Researcher: This site on a bacterial recombinase mixes exposed hydrophobic side chains with charged groups, across helices and loops. How can an antibody Fv cover the first while satisfying the second?

The target is: MAKKPNKATKELYKKAVNFGCVVCKLHMGVYTEPCIHHLTGAGMGKKSDKIIPLCHTHHQGIEGIHHIGTKKWEKKFGSQSDLAQYFLAQD

The starting Fv is: VH: QVQLQQSDAELVKPGASVKISCKASGYDFTGYEMHWAKQKPEQGLEWIGYILLKSGQTKYNEKFKGKATLTADKSSSTAYMQLNSLTSEDSAVYFCKRGLWFHWGQGTTLTVSS VL: DIQMTQSPASLSVSVGETVTITCRASENIYPGVAWYQQKQGKSPQLLVYAFGKLFDGVPSRFSGSGSGTQYSLKINSLQSEDFGSYYCQHDLNNPWTFGGGTRLEIK

Predicted complex (target, then binder):
Amino acid sequence: MAKKPNKATKELYKKAVNFGCVVCKLHMGVYTEPCIHHLTGAGMGKKSDKIIPLCHTHHQGIEGIHHIGTKKWEKKFGSQSDLAQYFLAQD
Amino acid sequence: QVQLQQSDAELVKPGASVKISCKASGYDFTGYEMHWAKQKPEQGLEWIGYILLKSGQTKYNEKFKGKATLTADKSSSTAYMQLNSLTSEDSAVYFCKRGLWFHWGQGTTLTVSS
Amino acid sequence: DIQMTQSPASLSVSVGETVTITCRASENIYPGVAWYQQKQGKSPQLLVYAFGKLFDGVPSRFSGSGSGTQYSLKINSLQSEDFGSYYCQHDLNNPWTFGGGTRLEIK
């Protein structure tokens, strides 16, 4: 059964939508509408509470983490944990 | 070709306000943040703030809250920075810039003189 | 606020030499620093940005490196047109502070 997001989670998602895709921002300096990506992969062993905003292209599209795989994606765009720390440090 | 054309140099009295413009061409104006920076003669650079042109969202360096107000006019592809309650400490060259890093305007010299 | 300590403040070198300018941040930063060149009376021009990427049109003799709190701009085989001032700026968060600058003079 899916959990309802609490107020803090809703505010974080609003911040993510306003910020845009972190990859587009850091690599191209542009705003692109994002989806919410929950961090996974090596070193965690489970789905993380940390998120990063990613546009379709960098989330599930041709250059997406769910398309090209975590290792190749992180080599190209930066580690998920670094990107999450970066996003959370933004106002 | 990306071009940011800033308004002409200003000579103003203490206590006044000034509005510096930055007209953009050669790219999708609303797809980028417009950032502003200050450079005092023979001193370093300071980041002032940005406006995200798609939404109008602004963020400011705390040092410049109340001093600077950032706005934009999408129809003319022009960003503006208003500086209020001017003092001699506000005398500087002010730059607009597309995004955090990329293209810079040519600069607008502001002289605040009694 | 993140303090950016840039060194040296000035440097006098000959054409053909290799120059390294450094910036130290008061805390770990990500993705790093941007580097700008500013000629007398002109606006700053981007050289290197996010993750050490070289901006389009910048000669390959320029390179950026570093991680954590220490970052460097290297200029190999210095040319006469490379004189001017150089600034770093961290890429992390508000306020995106600049280093104090390095004036590069060509002998």

Modeller: All structures and binding effects here are predictions, not measurements. Numbering is sequential along each chain, with no antibody scheme. Binder residues carry VH or VL; the others are the target's.

Researcher: VL Y30 rests against the target's D82 and Y86. Is the VL Y30H variant predicted to be the better binder?

Modeller: No, predicted far worse. No reliable pose emerges, so I can only infer that the smaller, more polar ring covers this patch poorly.

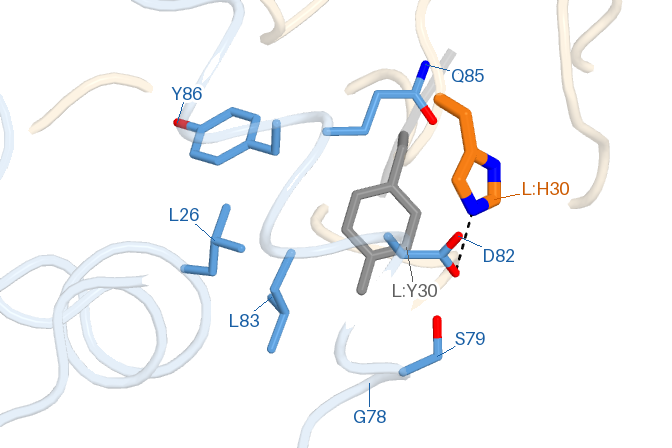
VL Y30H near target D82 and Y86, with the old side chain gray, the new one orange and target residues blue. In every panel, a dashed line is a polar contact in that particular model; the text goes by what most predictions agree on, which may be fewer bonds.

Researcher: VH W101 lies on L26, and VL N93 grazes A89 and Q90. Does VH W101F with VL N93Q improve or spoil binding?

Modeller: It is predicted to spoil it badly. The binding geometry becomes uncertain, and neither swap can be blamed alone.

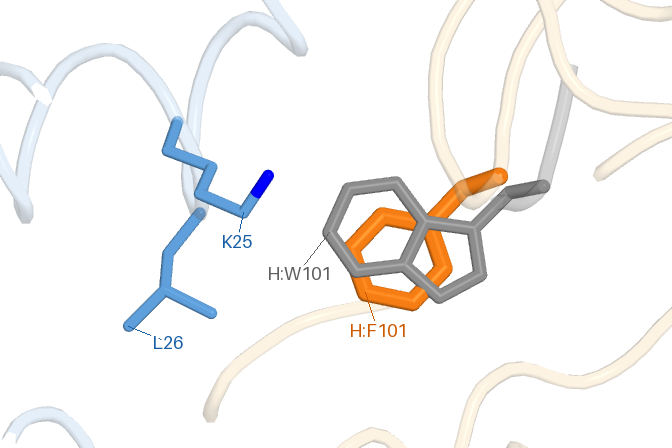
VH W101F beside target K25 and L26.

Researcher: VL L92, in CDR-L3, touches Y86 and makes a backbone hydrogen bond to Q90. Is VL L92F an improvement on the baseline?

Modeller: Yes, a predicted improvement, and it becomes the baseline. Phenylalanine keeps the bond and spans Q85, Y86 and A89, probably covering more of the helix. VL P31, VL Y49 and VL A50 gain contacts with Y86, H27 and L26 respectively, while VH L52 leaves Y31 and VL Y30 leaves Y86.

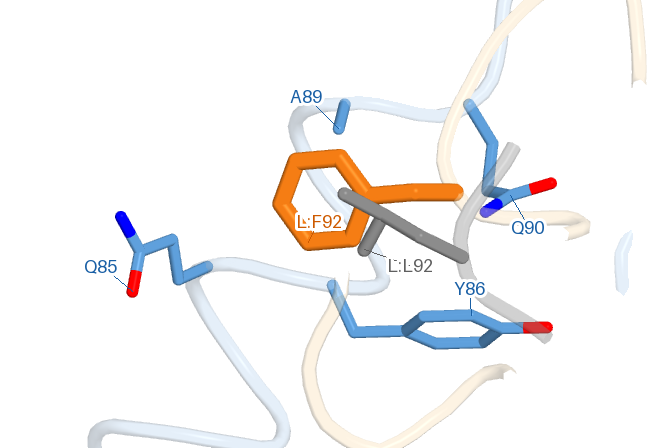
VL L92F beside target Q85, Y86, A89 and Q90.

Researcher: VL W96 only brushes Q90. Will the target be bound less tightly after VL W96T?

Modeller: No, about equally tightly in the prediction, so the baseline stays. Threonine makes no lasting contact. VL F51 gains L83, while VL K53 loses its bond to H27 and VL D91 its packing on Y86. The tryptophan seems peripheral.

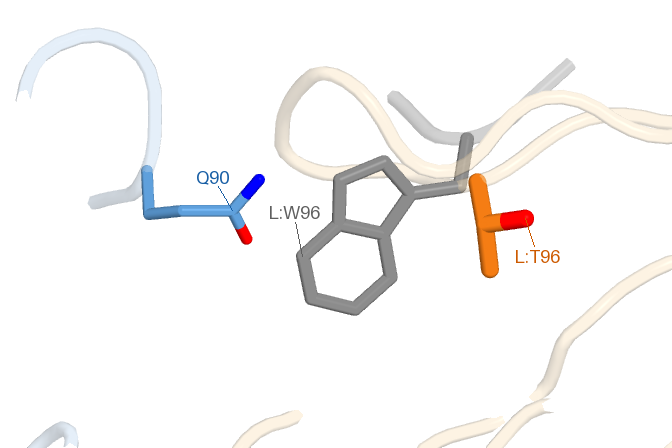
VL W96T near target Q90.

Researcher: VH K59 leans on target D91, and VL F92 covers Q85, Y86 and A89. Does VH K59M with VL F92L make a better binder?

Modeller: No, predicted far worse, with no dependable pose. Undoing the phenylalanine's gain probably hurts, as may removing a positive charge near an aspartate, but their shares are unresolved.

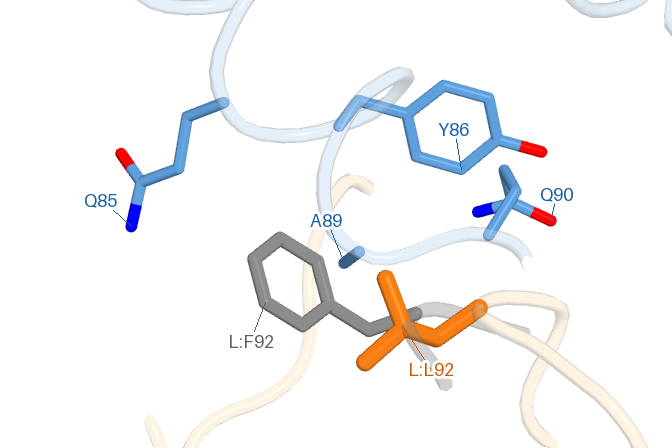
VL F92L beside target Q85, Y86, A89 and Q90.

Researcher: VL P31 sits against L26 and Y86. Does VL P31G help or harm binding?

Modeller: It is predicted to harm it greatly. The Fv cannot be placed with confidence. Glycine removes a nonpolar ring and frees the backbone, so both packing and the shape of CDR-L1 may suffer.

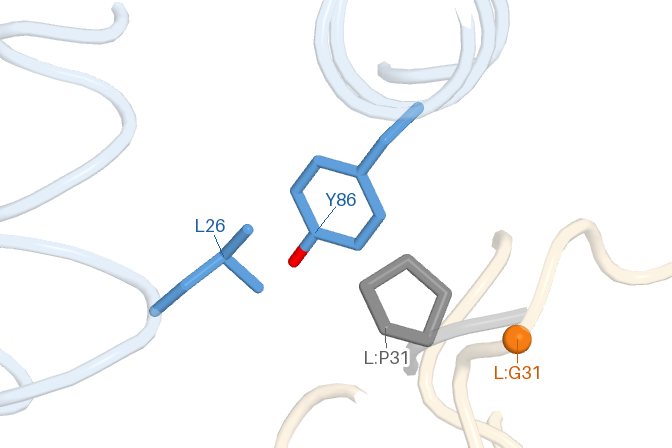
VL P31G beside target L26 and Y86.

Researcher: VH G31 now scarcely reaches Y31, while VH F102 contacts M28 and G29. Is VH G31L with VH F102Y a step forward?

Modeller: Yes, a predicted improvement, and both are carried forward. VH L31 forms a backbone-to-backbone hydrogen bond with Y31, while VH Y102 has no persistent contact. Glycine makes that same bond in the starting design, so leucine may just steady the loop. Neither swap earns the credit alone.

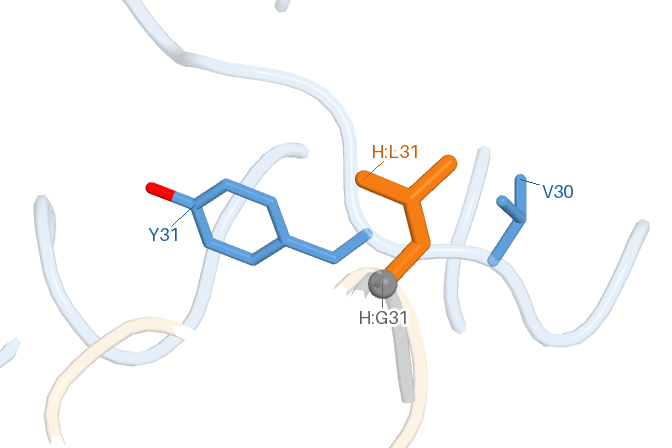
VH G31L beside target V30 and Y31.

Researcher: On this baseline, VL Y30 packs only against D82. Is the target held less tightly after VL Y30H here?

Modeller: Yes, far less tightly by prediction. Yet histidine keeps that packing and adds a hydrogen bond to D82, while VH Y102 replaces VH W101 against M28 and G29. These contacts don't explain the drop, but histidine fares poorly in both backgrounds.

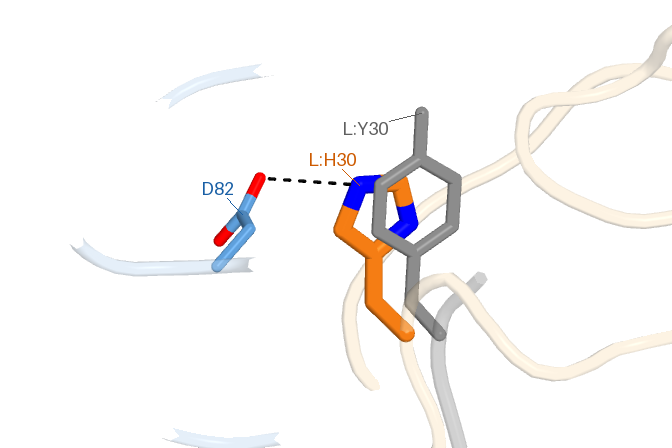
VL Y30H beside target D82.

Researcher: VL F51, in CDR-L2, covers L26, H27 and G78. Is VL F51G the better binder?

Modeller: No, predicted worse. Glycine holds no contact, and VL K53 loses its hydrogen bond to H27. The ring likely shields this patch from water and may help position the lysine.

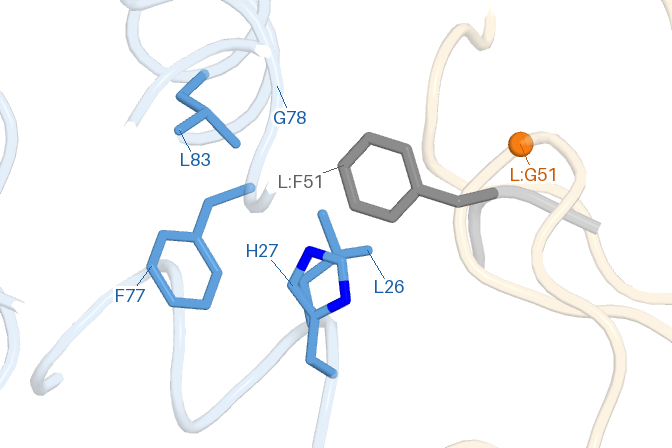
VL F51G near target L26, H27 and G78.

Researcher: VL D91 packs against Y86, hydrogen-bonds to it, and has a backbone bond to Q90. Does VL D91G improve or spoil binding?

Modeller: It is predicted to spoil it severely. Glycine manages only a backbone bond to Y86, and VH W101 slips off M28 and G29. Aspartate probably secures the tyrosine in a way a flexible backbone cannot.

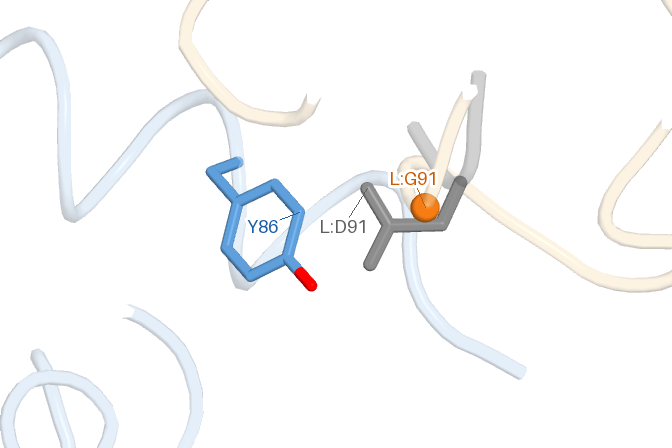
VL D91G beside target Y86.

Researcher: VH W101, in CDR-H3, lies over M28 and G29 in the baseline. Is VH W101D an improvement?

Modeller: No, a large predicted step backward. Aspartate touches only G29. A likely cost is stripping water from a charge beside nonpolar surface and backbone carbonyls.

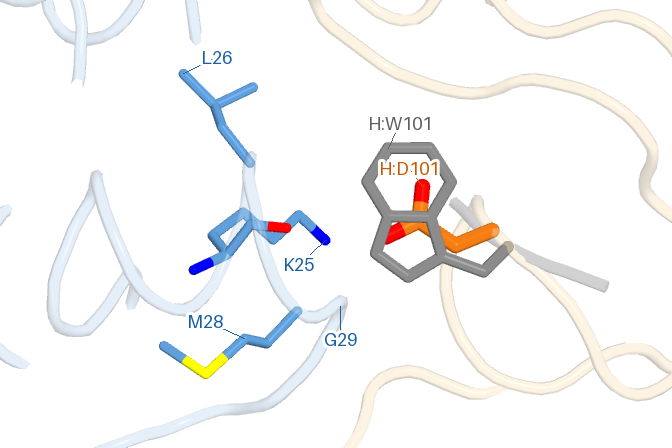
VH W101D near target K25, L26, M28 and G29.

Researcher: VH S55, in CDR-H2, has no regular partner on the target. Will binding be looser after VH S55V?

Modeller: No, predicted tighter, and this becomes the baseline. Valine meets N18 and Y31, plausibly adding nonpolar packing that serine cannot offer. VH Y102 now touches M28 and bonds to its backbone, though target D91 loses its packing with VH K59 and its bond with VL N94.

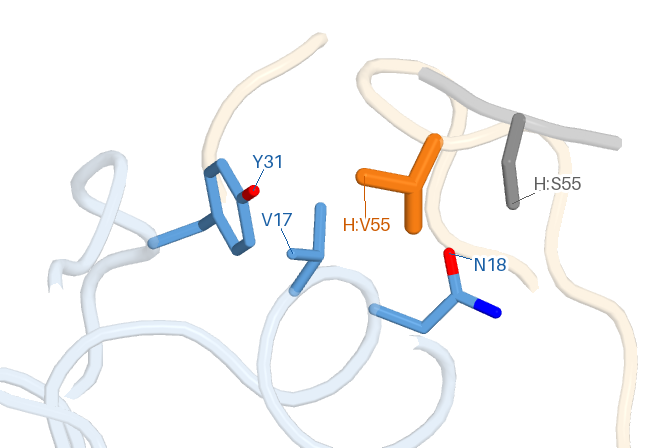
VH S55V beside target V17, N18 and Y31.

Researcher: VH W101 now just skims K25, L26 and G29. Is the VH W101P variant the better binder?

Modeller: No, predicted comparable, so tryptophan stays. Proline has no stable contact. VH L31 gains V30 and VH L100 gains G29, while VH K59 loses a bond to target D91 and VL Y49 leaves H27. The large ring seems dispensable on this baseline, which suggests that aspartate's trouble is its charge.

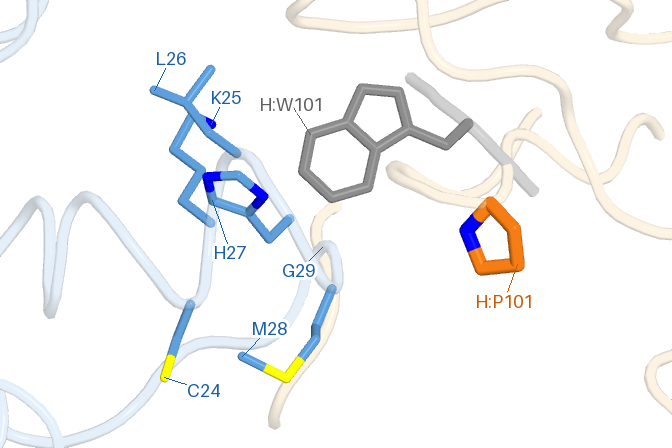
VH W101P near target K25, L26 and G29.

Researcher: VH Y32 covers G29 and V30, and VH K59 hydrogen-bonds to the backbone of target D91. Does VH Y32I with VH K59L help or harm binding?

Modeller: It is predicted to harm it greatly. Isoleucine keeps only V30, and leucine touches D91 without the bond. VL N94 gains packing and a bond there, while VL Y49 leaves H27. Losing either the ring or the amine could be responsible.

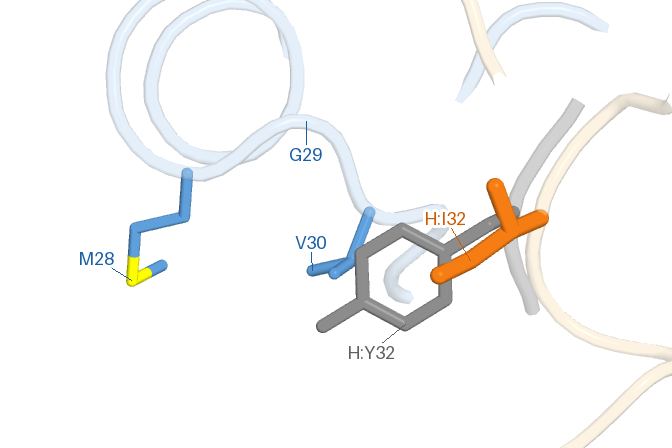
VH Y32I beside target M28, G29 and V30.

Researcher: VH L31 pairs its backbone with that of Y31. Will the target be bound less tightly after VH L31P?

Modeller: No, the modelled binding is about equal, so leucine stays. Proline keeps the bond and touches V30. VH Q57 gains a bond to the N18 backbone, but VH V55 leaves N18 and VH K59 loses its bond to D91. The backbone pairing may matter more than the side chain.

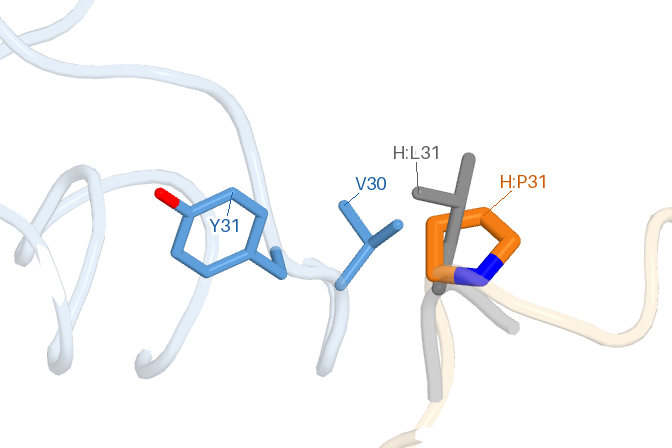
VH L31P beside target V30 and Y31.

Researcher: Which design comes out best overall?

Modeller: The one carrying VL L92F, VH G31L, VH F102Y and VH S55V. It is predicted to bind far better than the start, with a confidently modelled interface.

Its sequence is: VH: QVQLQQSDAELVKPGASVKISCKASGYDFTLYEMHWAKQKPEQGLEWIGYILLKVGQTKYNEKFKGKATLTADKSSSTAYMQLNSLTSEDSAVYFCKRGLWYHWGQGTTLTVSS VL: DIQMTQSPASLSVSVGETVTITCRASENIYPGVAWYQQKQGKSPQLLVYAFGKLFDGVPSRFSGSGSGTQYSLKINSLQSEDFGSYYCQHDFNNPWTFGGGTRLEIK

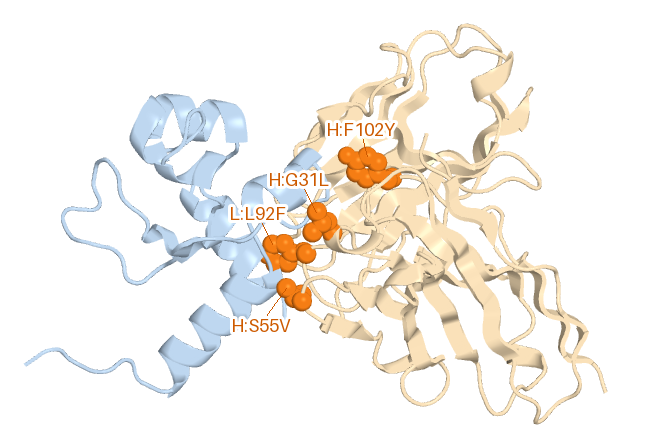
The final complex, with the target pale blue, the binder pale orange and side chains that differ from the start as orange spheres.

Researcher: What does this target want from a binder?

Modeller: The predictions favor rings against the helical surface: VL F92 over Q85, Y86 and A89, VL F51 over L26 and H27, VL Y30 at D82, and VL P31 bridging L26 and Y86. They also favor VL D91 as a polar partner for Y86.

Around target Y31, they favor a small hydrophobic side chain at VH 55 and backbone pairing from VH 31, where leucine or proline serves. The final model also has salt bridges from VH E33 to target K25 and from VH K54 to target E33, though no variant tests them.

They disfavor glycine at VL 31, VL 51 or VL 91, histidine at VL 30, and aspartate at VH 101. VH Y32 and VH K59 are safer kept, although that evidence comes only from paired swaps.